Interviewer: The target is a nuclear transport factor 2 family protein from an unclassified Rhodococcus.

Target sequence: MNNPRAHAASRATARETVERYYELIDNGEVEAIDTFVVEHFSADSFVHRPESLRGGGRLDGLERVRRFSTSAAKHSGGPGAMRIGTVLVDPCADGWNILVELHFRIGDNWSRAMEWWTFHDGKATGIQAFYWDTAAMLAPASANVETV

Starting minibinder sequence: SSETRTALFSVLLDILYAEARTGEKKEVDKFFDKLDKIKDPKEALKLAREMEKKLEAVEEAQQ

Modelled complex:
């Protein structure tokens, strides 16, 4: 990024993309999030959740990311079940790393994760999820609640 | 109900990752087309569990 104003705007846009993604899921905006993913994610983007979890592993490509995102929005816990905490934005060679502190509800209990977003050329290229307590997520009562 | 919706999402994630592992894109696409037309969450969950079992069998056959 050669222009400081363009660089600052690119940073703000990347952060806004991340915040809007979670907002659309939390609000159950199925059609809106599908359109949003097409517009803001790269063709080779991915979602990666720990392989040890039910529904874990790596989903490569825009079509799988769309299907993941619309499924998450359609079957989320409803508004307020997912909240963003700290957001850290750090530059890399051709874009941004954004780490998101995510709080989400499983039944009556709150859990947390860090989700690592990567951006390249103004598009999201990946999301990797790191859960605070994967053992709790493997327990039978919590195994049926999923978030991005 | 909340329990049914949560169970459905979990099974749908299992299906997405199983599609990625097995390469059964065509069958999974048909499944999601059907699912989009189902309004009853219990019927949707039943269909999803059936698809999950089919993919498990495919995965076993592939080793």
């Amino acid at each position: 990024m050669n222009n400081p104003r363009a660089h600052a705007a690119s940073r703000a846009t990347a952060r806004e993309t991340v915040e809007r993604y979670y907002e659309l899921i939390d609000n159950g905006e199925v059609e809106a999030i599908d359109t949003f993913v097409v517009e803001h994610f790269s063709a080779d983007s991915f979602v990666h959740r720990p392989e040890s979890l039910r529904g874990g592993g790596r989903l490569d490509g825009l079509e799988r990311v769309r299907r993941f995102s619309t499924s998450a929005a359609k079957h989320s816990g409803g508004p307020g079940a997912m909240r963003i905490g700290t957001v850290l934005v750090d530059p890399c060679a051709d874009g941004w790393n954004i780490l998101v502190e995510l709080h989400f509800r499983i039944g009556d209990n709150w859990s947390r994760a860090m989700e690592w977003w990567t951006f390249h050329d103004g598009k999201a290229t990946g999301i990797q999820a790191f859960y605070w307590d994967t053992a709790a997520m493997l327990a039978p009562a919590s195994a049926n609640v999923e978030t991005v | 109900s909340s329990e049914t919706r949560t169970a459905l999402f979990s099974v749908l994630l299992d299906i997405l990752y199983a599609e990625a592992r097995t390469g059964e894109k065509k069958e999974v696409d048909k499944f999601f087309d059907k699912l989009d037309k189902i309004k009853d969450p219990k019927e949707a969950l039943k269909l999803a569990r059936e698809m999950e079992k089919k993919l498990e069998a495919v995965e076993e056959a592939q080793q």

Designer: All the structures and binding outcomes here are computed predictions, with nothing measured in an assay.

Interviewer: Should Leu16Phe in the binder be avoided?

Designer: Not necessarily; it's predicted to be neutral. Leu16, on the binder's first helix, packs against the target's Leu59, Arg67 and Phe68. The larger ring keeps all three and also reaches Ser71, to no evident advantage. The starting design remains the baseline.

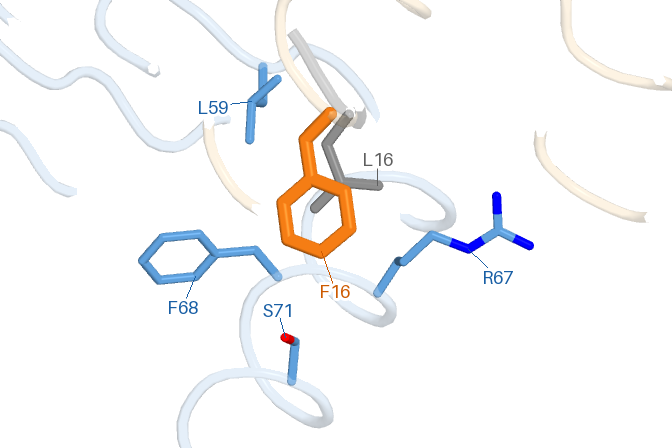
Leu16Phe beside the target's Leu59, Arg67, Phe68 and Ser71, with the old side chain gray, the new one orange and target residues blue. The close-ups each come from a single predicted structure, whose polar contacts are dashed; the text follows the consensus of the predictions, so the two can differ.

Interviewer: True or false: relative to the baseline, Leu35Gln would favor binding.

Designer: False; predicted binding is about the same. Leu35, on the second helix, only grazes the target's Lys74. The mutant makes a backbone hydrogen bond with that lysine, but the binder shifts and its Leu16 loses contact with the target's Phe68. The two effects may cancel, and leucine stays.

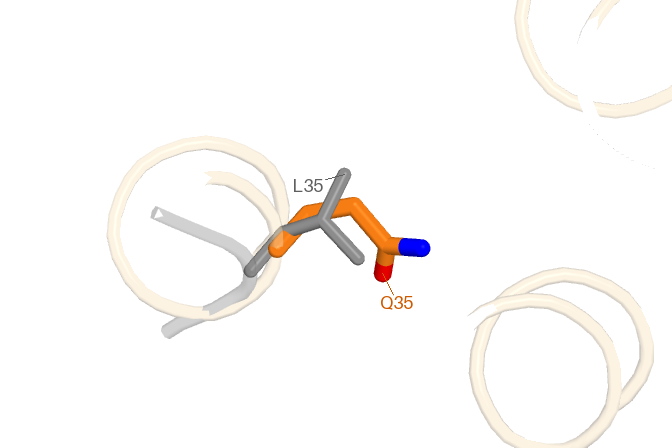
Leu35Gln, with no target residue close enough to be drawn.

Interviewer: Gain, loss or no change from Leu12Gln + Glu19Gln?

Designer: A predicted loss, with no reliable pose for the mutant. In the baseline's first helix, Leu12 packs against the target's His75, and Glu19 forms a salt bridge with the target's Arg64. One change makes a hydrophobic contact polar and the other removes a charge, so either could be responsible.

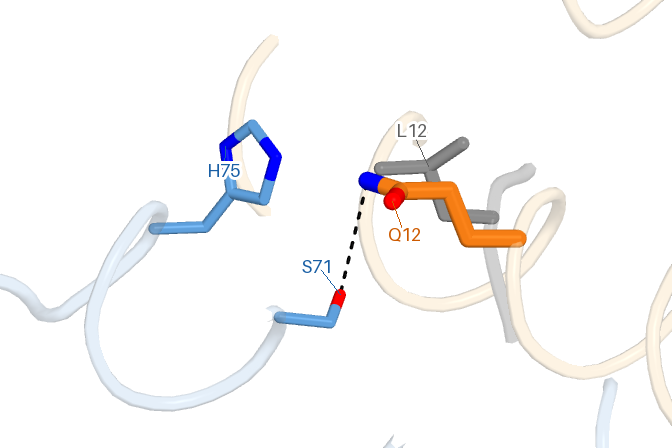
Leu12Gln beside the target's Ser71 and His75.

Interviewer: Is Glu52Gln expected to enhance or reduce affinity?

Designer: It's expected to enhance it. Glu52, on the third helix, forms a salt bridge with the target's Arg54, whereas glutamine has no consistent contact with the target. Losing that pairing doesn't explain an improvement, though the binder's Asp14 also pairs with Arg54 and may make it dispensable. This mutant becomes the baseline.

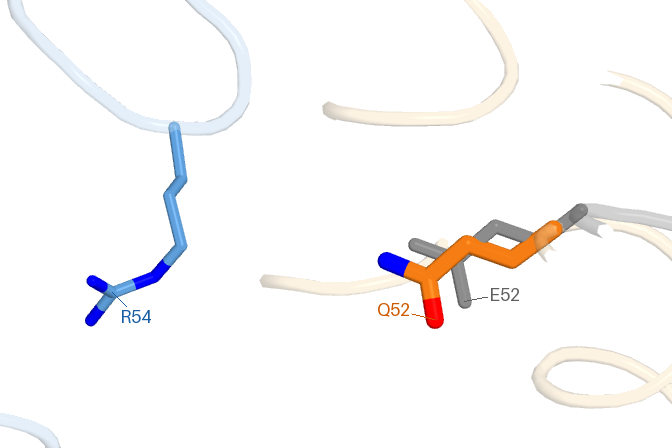
Glu52Gln beside the target's Arg54.

Interviewer: Should Asp29Ala be avoided?

Designer: Yes, predicted binding drops sharply, and the binder can't be placed with confidence. Asp29, on the second helix, forms a salt bridge with the target's Arg67 while lying near the target's negatively charged Glu63. Alanine removes both the attraction and the possible repulsion, and the result suggests the attraction matters more.

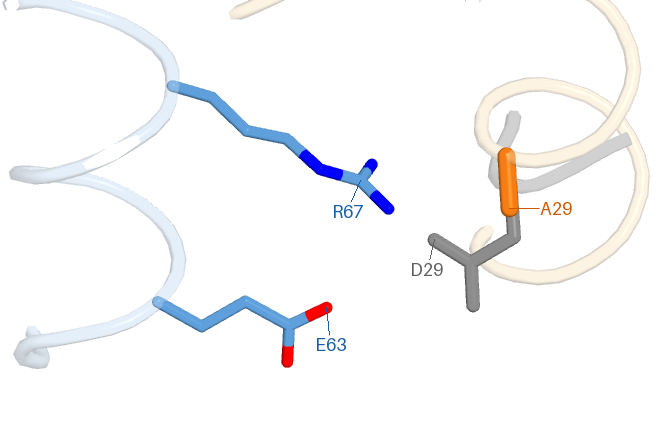
Asp29Ala beside the target's Glu63 and Arg67.

Interviewer: True or false: with Gln52 now in place, Leu16Phe would favor binding.

Designer: False; this time it's predicted to weaken binding. The ring again adds the target's Ser71 to the contacts with Leu59, Arg67 and Phe68, but the binder's Arg5 loses a hydrogen bond to the backbone of the target's Ser76. The added bulk may alter how the helix sits. Leu16 stays.

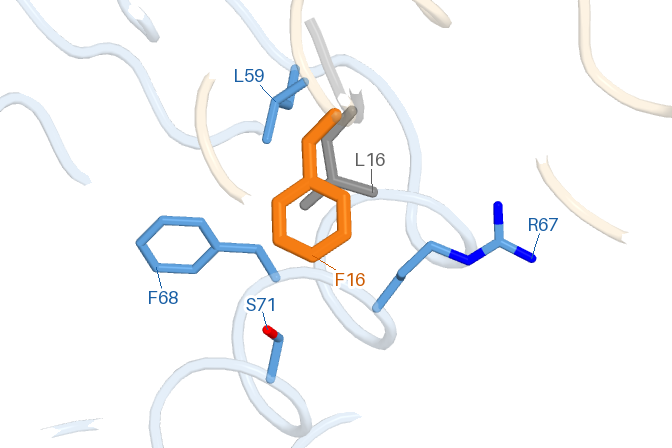
Leu16Phe beside the target's Leu59, Arg67, Phe68 and Ser71.

Interviewer: Gain, loss or no change from Leu8Ile?

Designer: A predicted gain. Position 8 is early in the first helix, and both side chains pack against the target's His75. Isoleucine branches closer to the backbone and might fit the histidine ring differently, but the contacts reveal no reason for the gain. Ile8 joins Gln52 in the baseline.

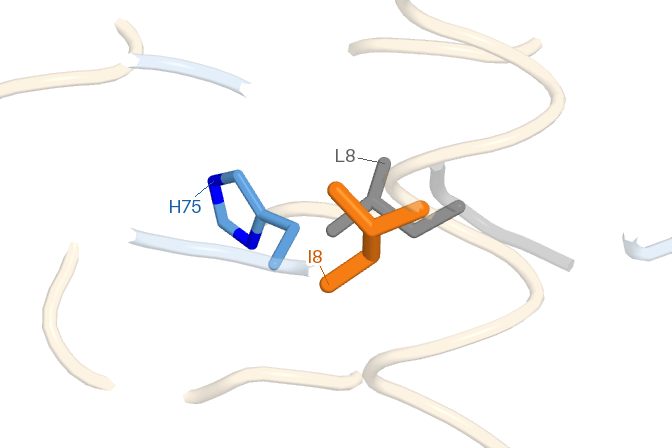
Leu8Ile beside the target's His75.

Interviewer: Would you expect Ala20Tyr to raise or lower affinity?

Designer: To lower it greatly, and the prediction settles on no trustworthy pose. Ala20, on the first helix, rests against the target's Arg64. A methyl group suits a close approach like that, and there is probably no room for a tyrosine ring. Alanine stays.

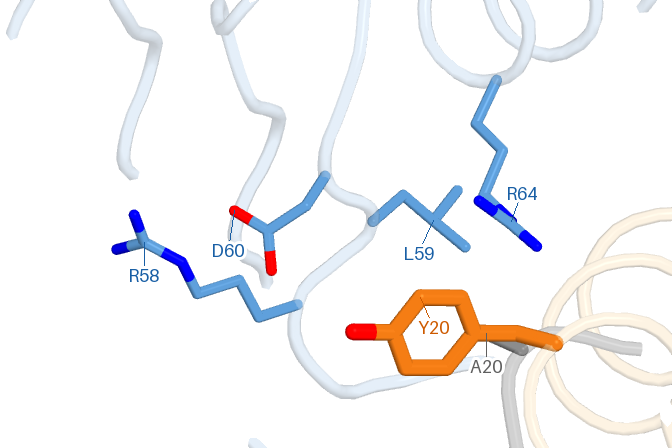
Ala20Tyr beside the target's Arg58, Leu59, Asp60 and Arg64.

Interviewer: Should Val28Ile be avoided?

Designer: Yes, predicted binding falls steeply. Val28, on the second helix, just brushes the target's Arg67, and isoleucine makes no lasting contact with the target. That hardly accounts for so large a loss. The extra carbon might disturb the binder's own packing next to Asp29, but that is a guess.

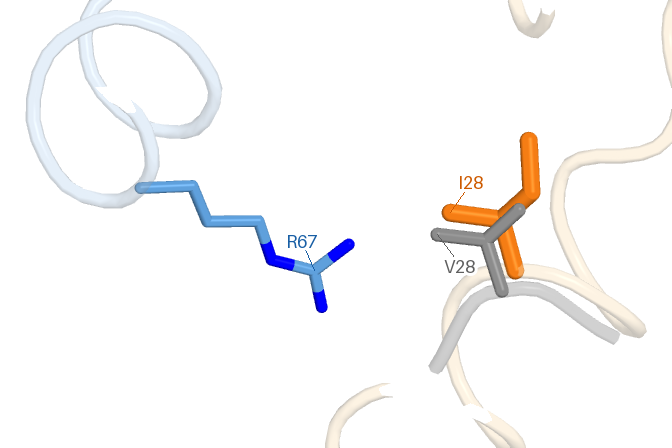
Val28Ile beside the target's Arg67.

Interviewer: True or false: Tyr17Phe would favor binding over the baseline.

Designer: True, and the predicted gain is large. Tyr17, on the first helix, lies against the target's Arg49, the loop of Gly55, Gly56 and Gly57, and the adjoining Arg58 and Leu59. It also hydrogen bonds to the backbone of Gly57. Phenylalanine gives up that bond and keeps all the packing. Glycines leave backbone exposed for a flat ring to lie on, and the hydroxyl may cost more to bury than its bond repays. Phe17 enters the baseline.

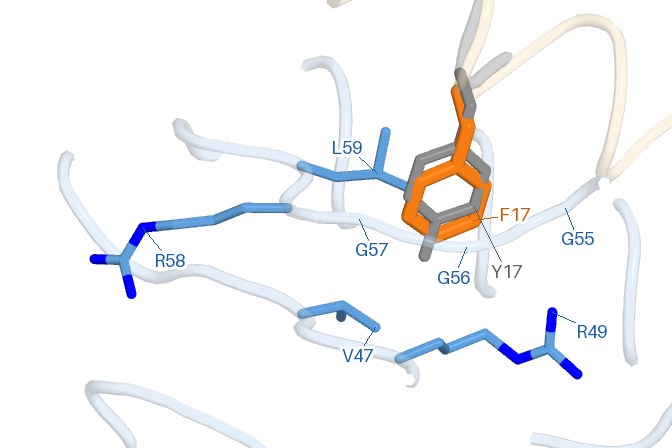
Tyr17Phe beside the target's Val47, Arg49, Gly55 to Gly57, Arg58 and Leu59.

Interviewer: Gain, loss or no change from Leu16Ile?

Designer: No real change is predicted. The binder shifts, and position 16 trades the target's Leu59 and Arg67 for Ser71 and Ala72 while keeping Phe68. The binder's Phe17 now reaches Phe68 too. This hydrophobic patch seems to accept either arrangement, so the baseline keeps leucine.

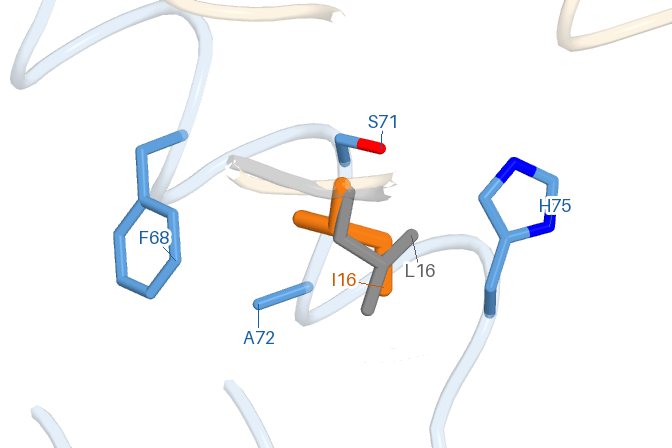
Leu16Ile, with the old binder laid onto the new pose, beside the target's Phe68, Ser71, Ala72 and His75.

Interviewer: Is Ser10Ile expected to enhance or reduce affinity?

Designer: It's expected to do neither. Ser10, on the first helix, lightly touches the target's Asn144, and isoleucine finds no stable partner on the target. The binder's Asp14 also loses its hydrogen bond to the backbone of the target's Gly55, apparently at little cost. A hydrophobic group seems to offer nothing here, and serine stays.

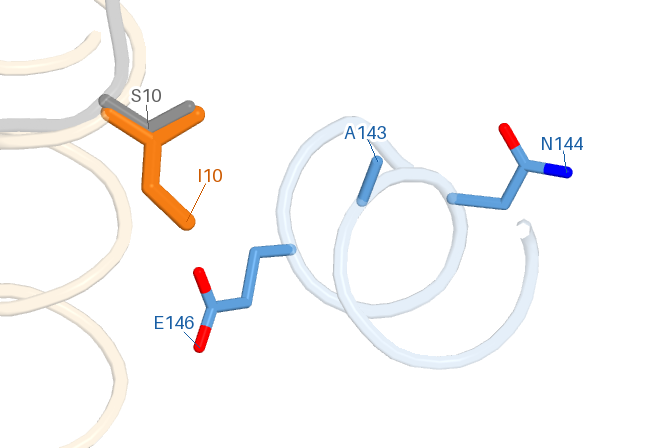
Ser10Ile beside the target's Ala143, Asn144 and Glu146.

Interviewer: Should Leu12Ile be avoided?

Designer: Not necessarily; the prediction is neutral. Isoleucine packs against the target's His75 as leucine does, which fits a site that accepts either hydrophobic shape. A salt bridge appears between the binder's Asp36 and the target's Lys74, with no clear benefit. The baseline is unchanged.

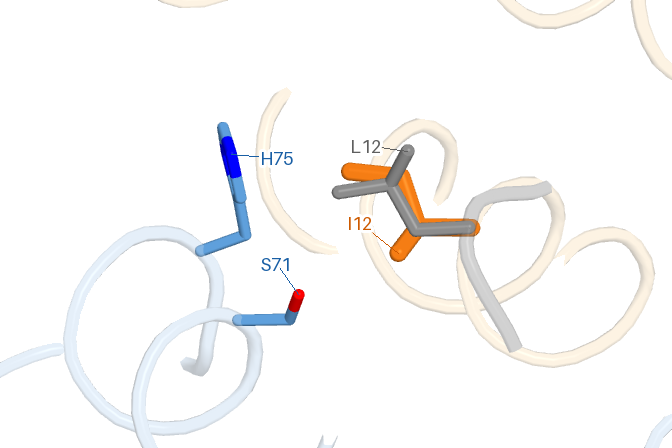
Leu12Ile beside the target's Ser71 and His75.

Interviewer: True or false: Asp29Gln would favor binding.

Designer: False; predicted binding is much weaker, and the pose becomes uncertain. Glutamine can hydrogen bond, but it lacks the charge for a salt bridge with the target's Arg67. Since alanine also fares badly, the negative charge is probably what this position needs, despite the target's Glu63 nearby.

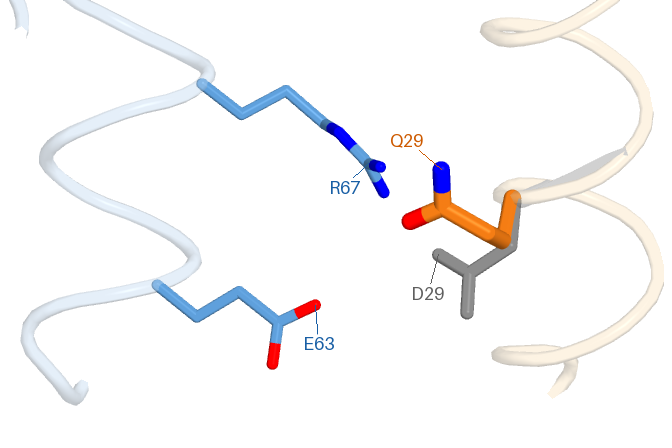
Asp29Gln, with the mutant laid onto the earlier pose, beside the target's Glu63 and Arg67.

Interviewer: Gain, loss or no change from Leu16Phe + Glu19Gly?

Designer: A large predicted loss. Phe16 once more adds the target's Ser71, while Gly19 gives up the salt bridge to the target's Arg64, and the binder's Ala20 loses that arginine too. New contacts from the binder's Ser2, Phe9 and Leu13 to the target's Gly77, Phe68 and Arg49, respectively, don't compensate. Glycine also tends to destabilize helices. I suspect position 19, but Leu16Phe alone has already been unfavorable once, so the blame can't be divided.

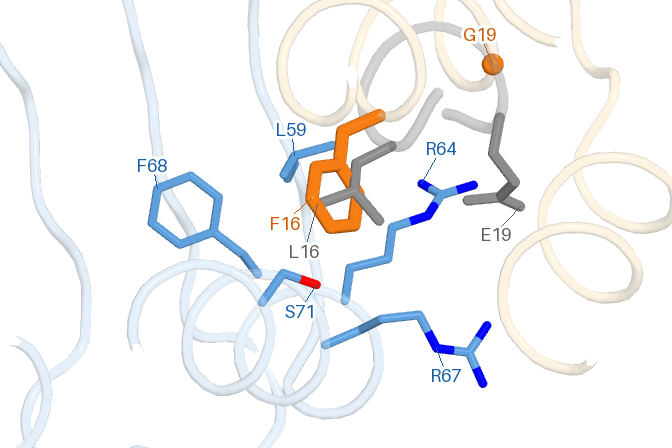
Leu16Phe + Glu19Gly beside the target's Leu59, Arg64, Arg67, Phe68 and Ser71.

Interviewer: Is the reversal Gln52Glu expected to enhance or reduce affinity?

Designer: It's expected to do neither. Glutamine here makes only marginal contact with the target's Arg54, and glutamate restores the salt bridge. The binder's Asp36 also pairs with the target's Lys74. Neither pairing brings a clear gain, and glutamine's earlier advantage seems to depend on the rest of the sequence. Gln52 stays.

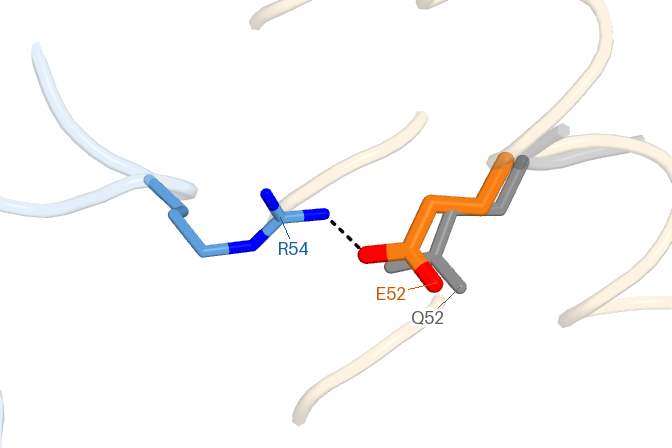
Gln52Glu beside the target's Arg54.

Interviewer: Should Phe32Tyr be avoided?

Designer: Yes, binding is predicted to drop. Both rings pack against the target's Arg67 from the second helix, so the contacts alone don't explain it. The added hydroxyl may be partly buried without a good partner. Phenylalanine stays.

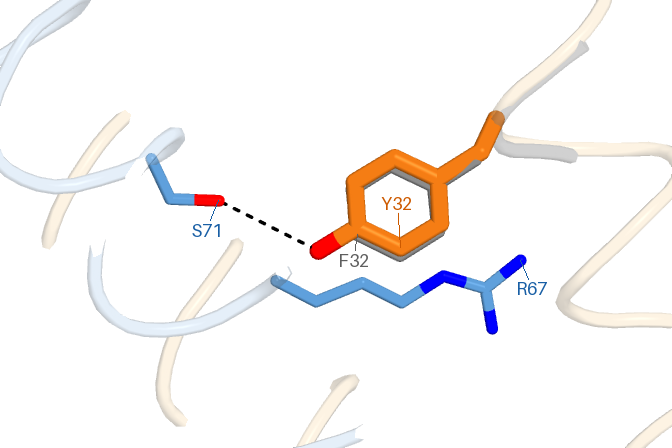
Phe32Tyr beside the target's Arg67 and Ser71.

Interviewer: True or false: Ile8Leu + Leu12Ile would favor binding over the baseline.

Designer: True, according to the prediction. Ile12 keeps its packing against the target's His75, while the restored Leu8 only skims it. The binder's Phe17 gains the target's Phe68, its Asp36 pairs with the target's Lys74, and its Leu16 loses the target's Leu59. Leu12Ile alone is neutral, and Ile8 is earlier favored over leucine, so the benefit may lie in the combination. These residues sit one helical turn apart and could affect each other's fit. Both changes enter the baseline.

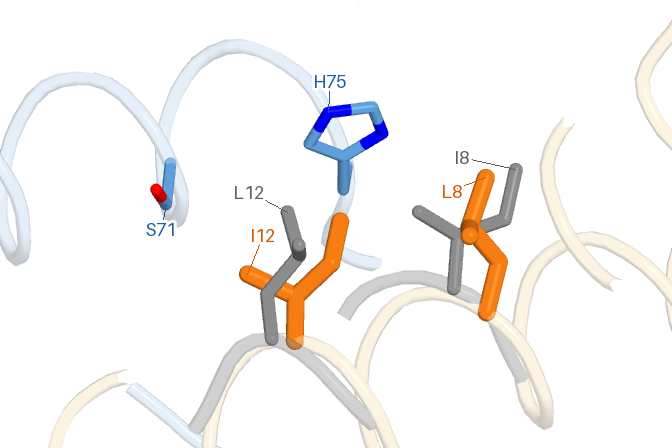
Ile8Leu + Leu12Ile beside the target's Ser71 and His75.

Interviewer: Gain, loss or no change from Leu13Pro?

Designer: A large predicted loss. Leu13 packs against the target's Phe68 and Glu146, whereas proline merely grazes the target's Arg49. Proline lacks a backbone amide hydrogen and probably distorts the first helix. Along that helix, Arg5 loses its hydrogen bond to the target's Ser76, Phe9 its contact with the target's Ala72, and Asp14 its salt bridge to the target's Arg54. The binder's Thr6 picks up the target's Ile106 and Gly107, but that isn't enough.

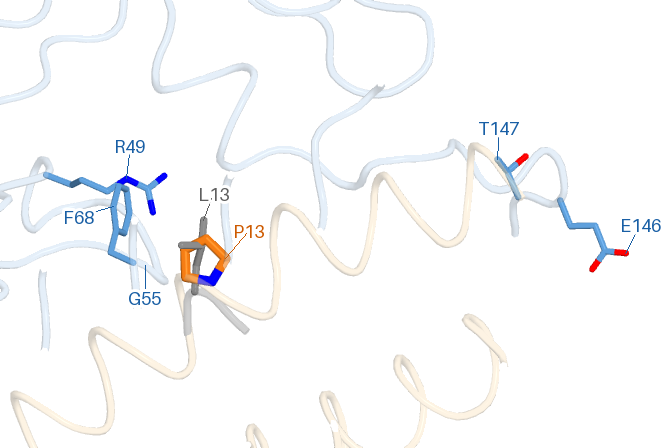
Leu13Pro beside the target's Arg49, Gly55, Phe68, Glu146 and Thr147.

Interviewer: Which design comes out best overall?

Designer: The one carrying Leu12Ile + Tyr17Phe + Glu52Gln, with position 8 back to leucine. It's predicted to bind far better than the starting design, with a confidently modelled interface.

Final sequence: SSETRTALFSVILDILFAEARTGEKKEVDKFFDKLDKIKDPKEALKLAREMQKKLEAVEEAQQ

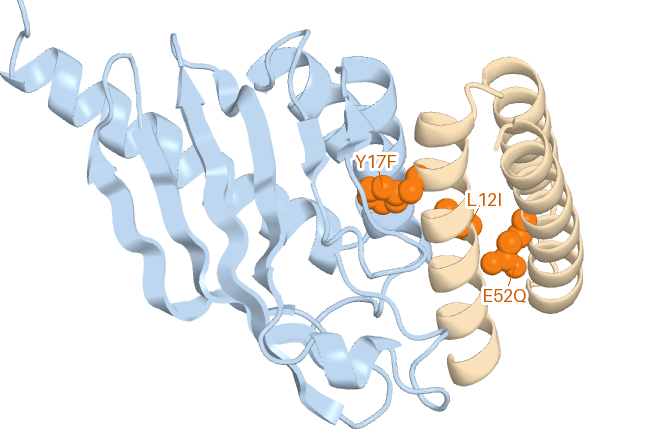
The final complex, with the target pale blue, the binder pale orange and the side chains that differ from the start as orange spheres.

Interviewer: What does this target want from a binder?

Designer: The predictions favor an unbroken first helix with a hydrophobic face. The binder's Phe9, Ile12, Leu13 and Leu16 cover the target's helix around Phe68 and His75, and Phe17 lies across the target's glycine loop. Phenylalanine is preferred to tyrosine both there and at binder position 32, against the target's Arg67. Position 16 takes leucine or isoleucine, with nothing gained from a ring, and positions 8 and 12 are best judged together.

Around that face, the predictions favor acidic side chains opposite the target's arginines. The case is clearest for the binder's Asp29 with Arg67. Its Glu19 with Arg64 looks useful but is only altered alongside other changes, and its Asp14 with Arg54 is never altered. Extra salt bridges don't automatically help, and position 52 does at least as well uncharged.

The changes predicted to cost most are neutralizing Asp29, enlarging Ala20 to tyrosine or Val28 to isoleucine, combining Phe16 with Gly19, and putting proline in the middle of the binder's first helix.